Mutations in a minibinder for holo-[acyl-carrier-protein] synthase

The target was holo-[acyl-carrier-protein] synthase.

Target sequence: MIEGIGIDVVNIIRIGKLSEAVKQRLFHPLELSDAASLAPGVQSEFLAGRFAAKEALGKALGTGLKGISLQEIWVERQADGSPLLCFCGRAQALVGSRKAMLSISHDQPVAVAVVLLQGGNDGSL

Starting binder sequence: SYLEFFRAINRILNSPVSIGEKPVKKLAVTLAAMGRNTDDPEAFRAFQDGAESLLRGIRIIEEAGKMSPEDRRLAEELRRIYRALN

All structures and binding outcomes described here came from computation, and none was measured.

Design 1. The mutation T30I left predicted affinity essentially unchanged from the starting binder, which remained the parent sequence, the best design so far. Thr30, in the binder's second helix, had rested against the target's Ile7 and Val114, both nonpolar strand residues. Isoleucine kept threonine's branched shape and was more hydrophobic, yet it only grazed Ile7. The binder's Lys26 also lost contact with target Val114, as did its Leu27 with target Val9, so the added hydrocarbon apparently brought no better fit.

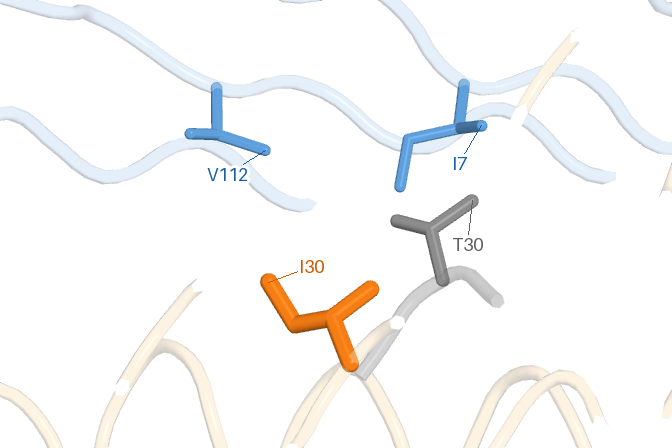
T30I near target Ile7 and Val112, with the old binder laid onto the new pose, the old side chain gray, the new one orange and target residues blue. The close-ups each come from a single predicted structure, whose polar contacts are dashed; some don't hold up in repeat predictions, and the text doesn't count them.

Design 2. With P23L/T30S/D49S, computed binding went down sharply. In the parent sequence, Pro23 of the second helix had nestled among the target's His106, Asp107, Val110 and Val112, while Asp49 of the third helix had no lasting partner. Serine at binder position 30 lacked the methyl group that threonine could offer to target Ile7 and Val114, a plausible cost. The variant could not be placed reliably on the target, however, and the loss could not be assigned to any one mutation.

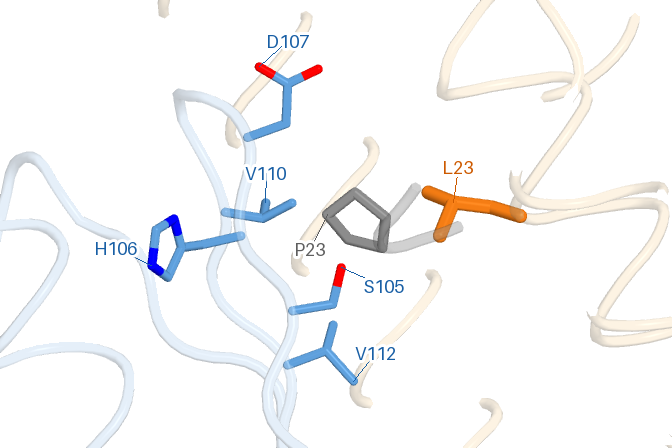
P23L laid onto the parent's pose, beside target Ser105, His106, Asp107, Val110 and Val112.

Design 3. T30R alone was predicted to diminish binding. It put a long, positively charged side chain where the binder's compact threonine had met target Ile7 and Val114. No dependable pose emerged, but the tolerance of isoleucine at the same position suggested that this nonpolar patch accepted a modest, uncharged residue more readily than a large, charged one.

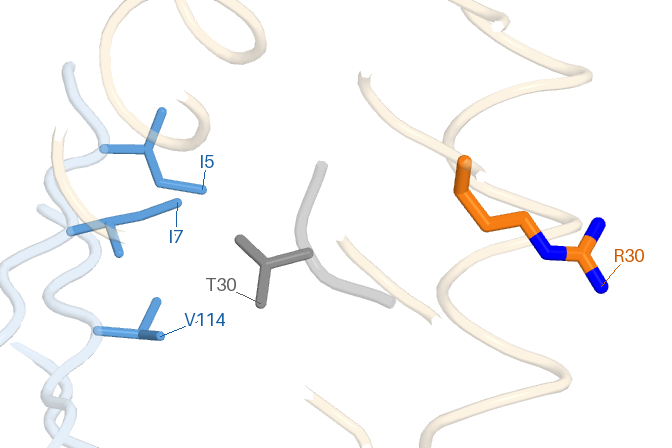
T30R superimposed on the parent's pose, with target Ile5, Ile7 and Val114.

Design 4. The combination K26A/T30S/I61A made the modelled interaction much weaker. The binder's Lys26 had hydrogen-bonded to target Ser103 and lain along Ser105 and Val114, and its Ile61, in the third helix, had covered target Pro109 and Val110. Each mutation shortened a side chain that touched the target. Their combined loss of surface was a likely cause, although the resulting complex was too uncertain to confirm it.

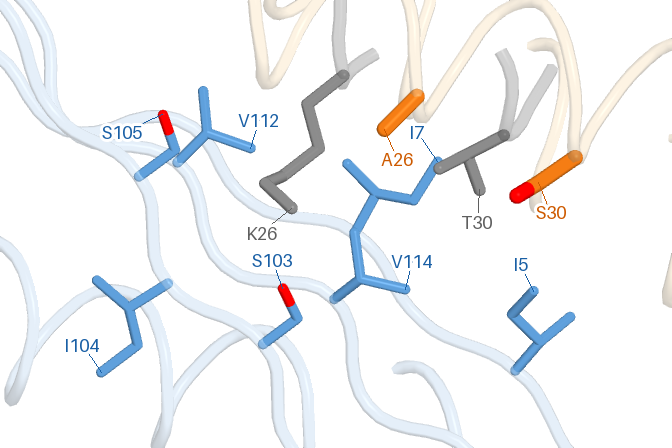
K26A/T30S laid onto the parent's pose, with target residues including Ile7, Ser103, Ser105 and Val114.

Design 5. After E21D, computed binding stayed about level, and the mutation was not kept. Glu21, in the binder's second helix, had only brushed target Asp107, and aspartate did the same. Shortening a marginal side chain while preserving its charge seemed to matter little.

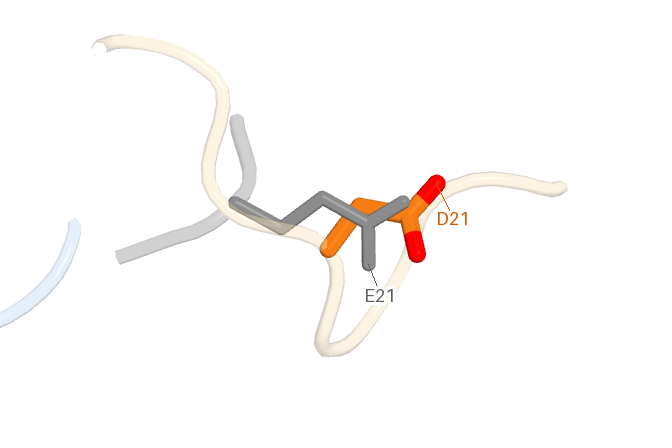
E21D, with no target residue near enough to be drawn.

Design 6. Predicted affinity decreased greatly with L27F/R56I/A64I. Leu27, in the binder's second helix, had sat against the aliphatic side chains of target Ile7, Val9 and Val112. In the third helix, Arg56 had formed a salt bridge with target Asp8, despite the like charge of target Lys59 nearby, and Ala64 had touched target Pro109. The mutations removed that charge pair and added bulk at the other sites. Either could have hurt, and there was no trustworthy structure to distinguish them.

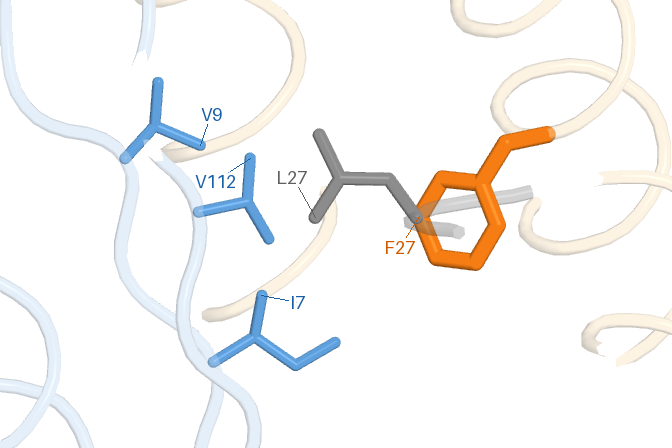
L27F overlaid on the parent's pose, facing target Ile7, Val9 and Val112.

Design 7. L27Y/R45M/I61L was predicted to diminish binding severely. Arg45, in the binder's third helix, had made no steady contact, and leucine at position 61 preserved the nonpolar character that had faced target Pro109 and Val110. Tyrosine at binder position 27 brought a large ring and a hydroxyl to a site against aliphatic side chains, making it a reasonable suspect. With the pose unresolved and the mutations combined, this remained an inference.

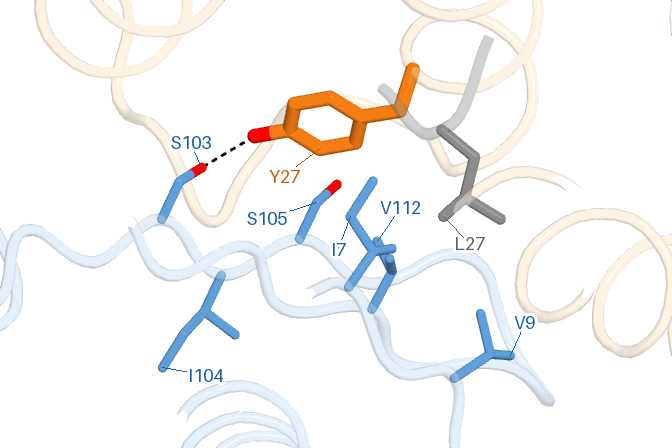
L27Y with target Ile7, Val9, Ser103, Ile104, Ser105 and Val112.

Design 8. The modelled interaction became far weaker with L27K/R56Q/K66E. Lysine placed a charge where the binder's Leu27 had met target Ile7, Val9 and Val112, and glutamine could not reproduce the salt bridge from Arg56 to target Asp8. Lys66, in a binder loop, had only skimmed target Gln108 and Pro109. Burying an unpaired charge is generally costly and may have contributed, but the variant had no well-defined position on the target.

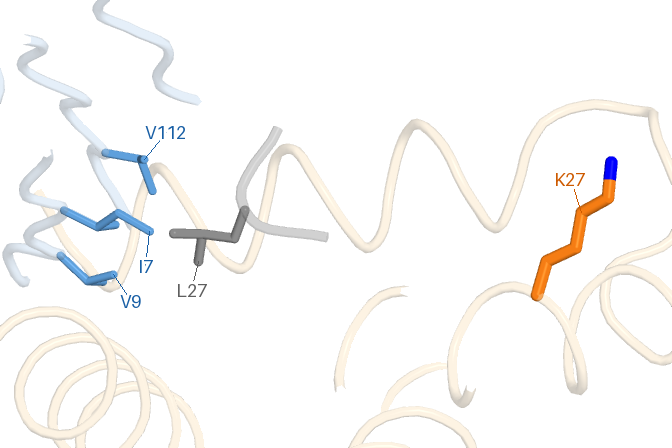
L27K laid onto the parent's pose, against target Ile7, Val9 and Val112.

Design 9. G20A/P23E/M34V, all in the second helix, sent computed binding steeply down. The binder's Gly20 had lain at the edge of target Asp107, which Pro23 also touched, so glutamate at position 23 may have brought like charges together. Valine had less reach than the binder's Met34, which had extended to target Ile5 and Ile7, and is less suited to helices. No reliable complex was obtained to separate these possibilities.

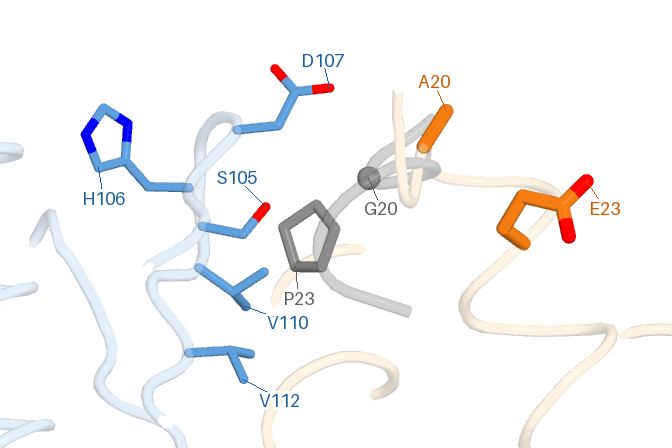
G20A/P23E superimposed on the parent's pose, near target Ser105, His106, Asp107, Val110 and Val112.

Design 10. With P23L/T30S/I61L, predicted affinity decreased by a wide margin. The binder's Pro23 and Ile61 had both touched target Val110, and both were reshaped while Thr30 lost its methyl group beside target Ile7 and Val114. The binding geometry was again uncertain. Every design containing T30S had fared badly, but that mutation was never tested alone.

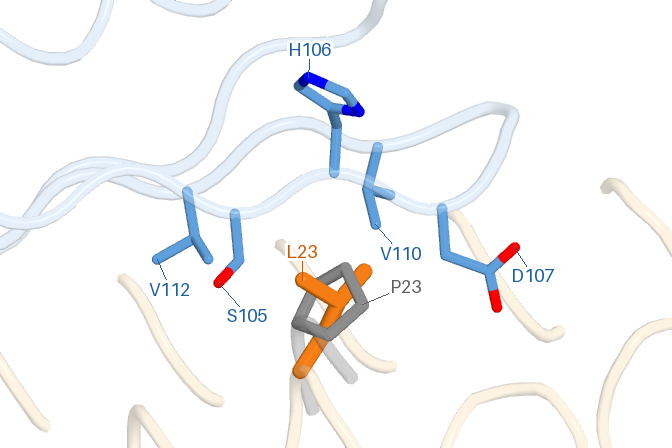
P23L with target Ser105, His106, Asp107, Val110 and Val112.

Design 11. The single mutation L27P made the modelled interaction much weaker. Proline lacked leucine's reach toward target Ile7, Val9 and Val112, as well as the backbone amide hydrogen needed within a helix. Lost packing and a distorted second helix were both plausible, though no credible pose showed either. Together with the phenylalanine, tyrosine and lysine variants, this suggested that the starting binder favored a helix-compatible aliphatic residue at position 27.

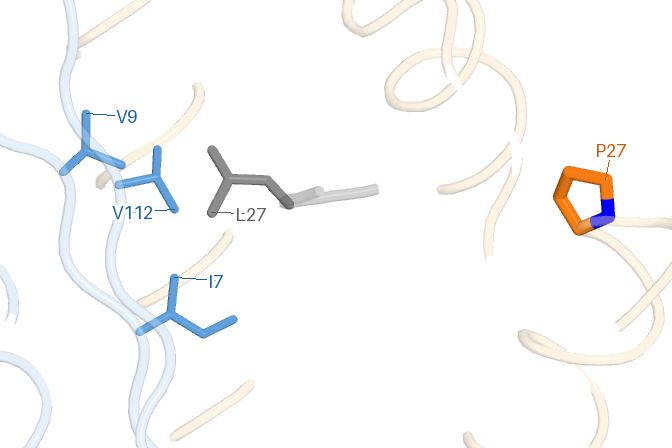
L27P overlaid on the parent's pose, with target Ile7, Val9 and Val112.

Design 12. Y2L/P23L/I61L was predicted to boost binding greatly, and this design became the parent sequence. Tyr2, in the binder's first helix, had held no steady contact, whereas Leu2 lay against target Glu3, Gly4, Ile5 and Leu116. The binder shifted on the target, bringing its Leu3 onto target Met101 and Leu116 and its Phe5 onto target Ile5. The second helix gave up contacts: Leu23 only grazed target Val110 and Val112, and Lys26 lost its hydrogen bond to target Ser103 and its packing on Ser105 and Val114. The binder's Leu61 still covered target Pro109 and Val110. New nonpolar burial by the first helix probably outweighed the losses. Design 10 had shared P23L/I61L but also carried T30S, so the comparison did not isolate Y2L.

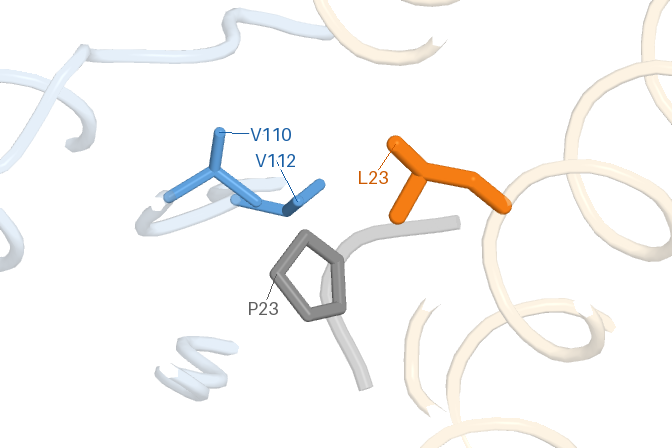
P23L beside target Val110 and Val112, with the old binder laid onto the new pose.

Design 13. Computed binding went up with F5Y, which was carried forward into the parent sequence. Phe5, in the binder's first helix, had touched target Ile5 and Ile7, while tyrosine retained only Ile5. The gains appeared elsewhere: the binder's Ile9 settled against target Ile7, and its Asp49 met target Lys59 through packing and a backbone hydrogen bond. The new hydroxyl had no evident partner on the target, so the benefit may have come indirectly, from a small adjustment of the helices.

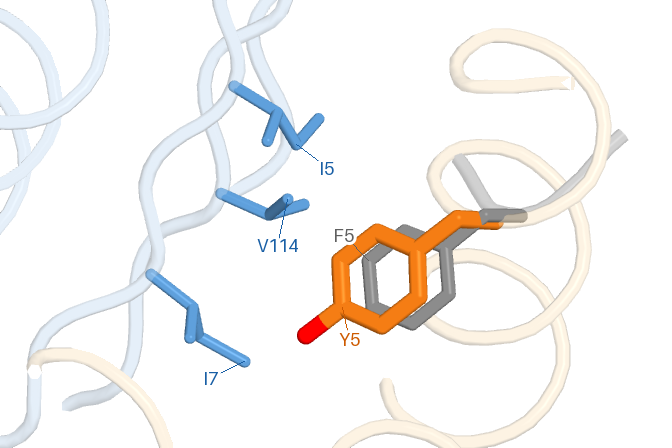
F5Y with target Ile5, Ile7 and Val114.

Design 14. L13F/L23I/L54F produced a large decrease in predicted affinity. In the parent sequence, Leu13 of the first helix had leaned on target Ser105, Leu23 had lightly touched target Val110 and Val112, and Leu54 of the third helix had fitted against target Ile7 and Val9. The phenylalanines may have been too bulky for sites that accommodated leucine. No pose could be trusted, and the share of each mutation remained unknown.

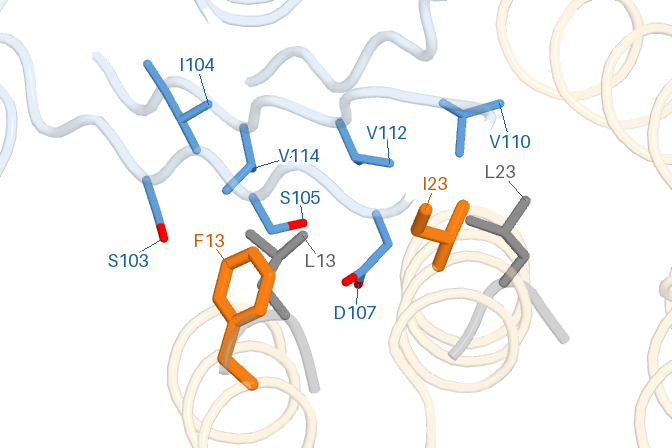
L13F/L23I laid onto the parent's pose, with target residues including Ser105, Asp107, Val110 and Val112.

Design 15. With F6G/K26R/D49H, the modelled interaction got far weaker. Phe6, in the binder's first helix, had spread across target Met101, Leu102, Ser103, Val114 and Leu116. Glycine removed that entire side chain and tends to loosen helices, making it the likeliest cause. The binder's Lys26 had been only marginally in touch with target Ser105 and Val112, but replacing its Asp49 could also have disturbed the contact with target Lys59. The variant's placement was too doubtful to settle the matter.

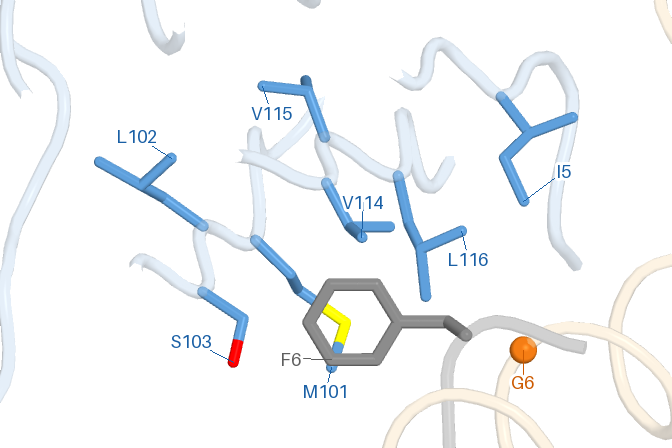
F6G among target residues including Met101, Leu102, Ser103, Val114 and Leu116.

Design 16. N10H made no appreciable difference to computed binding and was not retained. Asn10, in the binder's first helix, had both touched and hydrogen-bonded to target Ser103, and histidine did likewise. Each side chain can donate or accept a hydrogen bond, which probably explained why either suited the serine hydroxyl.

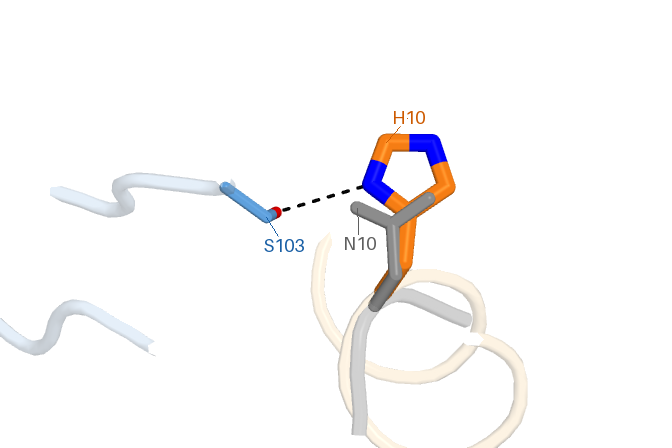
N10H beside target Ser103.

Design 17. Predicted affinity held roughly steady with A43L, and the parent sequence stayed as it was. Ala43, in the binder's third helix, had no persistent partner, and leucine only just reached target Ile5. So glancing a contact presumably buried too little surface to matter.

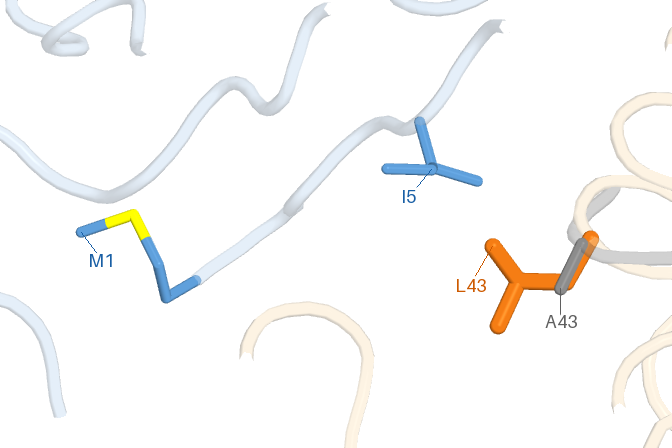
A43L with target Met1 and Ile5.

Design 18. D40W was predicted to diminish binding. Asp40, in a binder loop, had made no stable contact, whereas tryptophan lay against the target's terminal Met1. This added contact did not explain the decline. One possibility was that a large aromatic residue suited the loop less well than a small, charged one.

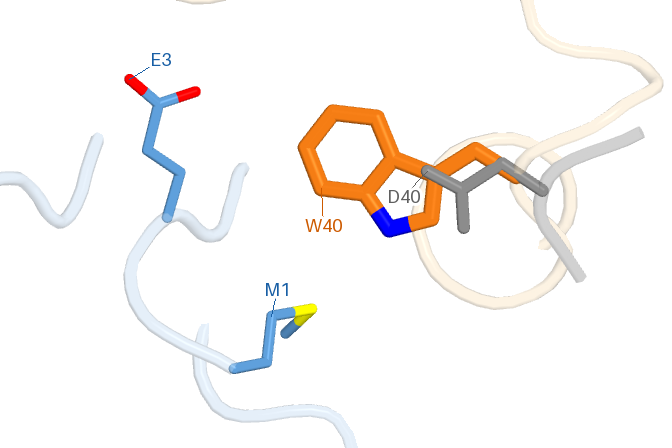
D40W with target Met1 and Glu3.

Design 19. N10H/G50A/R56K left the modelled interaction about as strong as before, and none of the mutations was adopted. The binder's His10 preserved the hydrogen bond to target Ser103. In the third helix, Ala50 pressed on target Ile7, where glycine had merely brushed Ile7 and Lys59. Arg56 had no steady contact in this parent sequence, but Lys56 formed a salt bridge with target Asp8 and a hydrogen bond to the backbone of Val9. The binder's Tyr5 also reached target Ile7, and its Ser53 exchanged a hydrogen bond to target Asp8 for one to the Ile7 backbone, while its Asp49 lost hold of target Lys59. Gains and losses appeared to cancel.

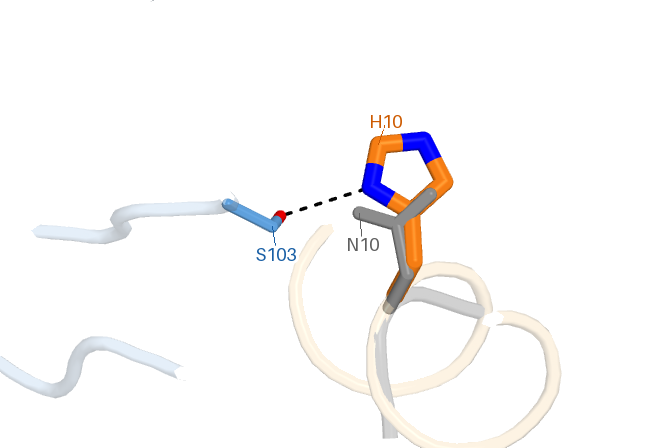
N10H in the combined variant, beside target Ser103.

The best design overall was design 13, which carried Y2L/F5Y/P23L/I61L. Its predicted affinity was far higher than that of the starting binder, and its interface was modelled with confidence.

Final binder sequence: SLLEYFRAINRILNSPVSIGEKLVKKLAVTLAAMGRNTDDPEAFRAFQDGAESLLRGIRILEEAGKMSPEDRRLAEELRRIYRALN

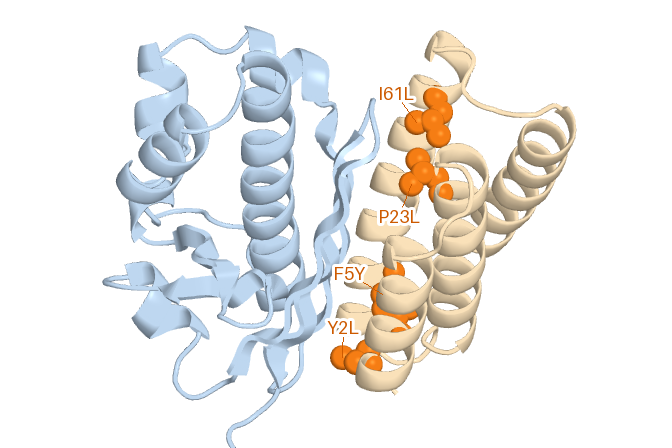
The whole final complex, with the target pale blue, the binder pale orange and the side chains changed by Y2L/F5Y/P23L/I61L as orange spheres.

The predictions favored a binder that covered the target's nonpolar strand residues, chiefly with its first and third helices. On the first helix, this meant aliphatic Leu2 and Leu3 around target Leu116, aromatic Phe6 over target Met101, Val114 and Leu116, and Ile9 against target Ile7 and Val114. Tyrosine was preferred to phenylalanine at binder position 5, beside target Ile5. On the third helix, Ala46 and Phe47 met target Ile5, Leu54 met target Ile7 and Val9, and aliphatic Ile60 and Leu61 covered target Pro109 and Val110.

Polar partners completed the favored interface: asparagine or histidine at binder position 10 for target Ser103, Ser53 for target Asp8 and Lys59, and Asp49 for target Lys59. From the second helix, Lys22 formed a salt bridge with target Asp107, with Ile19 packed alongside.

The predictions disfavored proline at binder position 27 and arginine at position 30 in the starting binder, and tryptophan at loop position 40 in the later one. They also went against combinations that trimmed contacting side chains, including Phe6, or replaced interface leucines with aromatic or charged residues, although individual blame there remained uncertain. Extra hydrophobic bulk at the rim brought no computed benefit, and the strongest modelled binding came with broad, well-fitted nonpolar contact across the target's strands.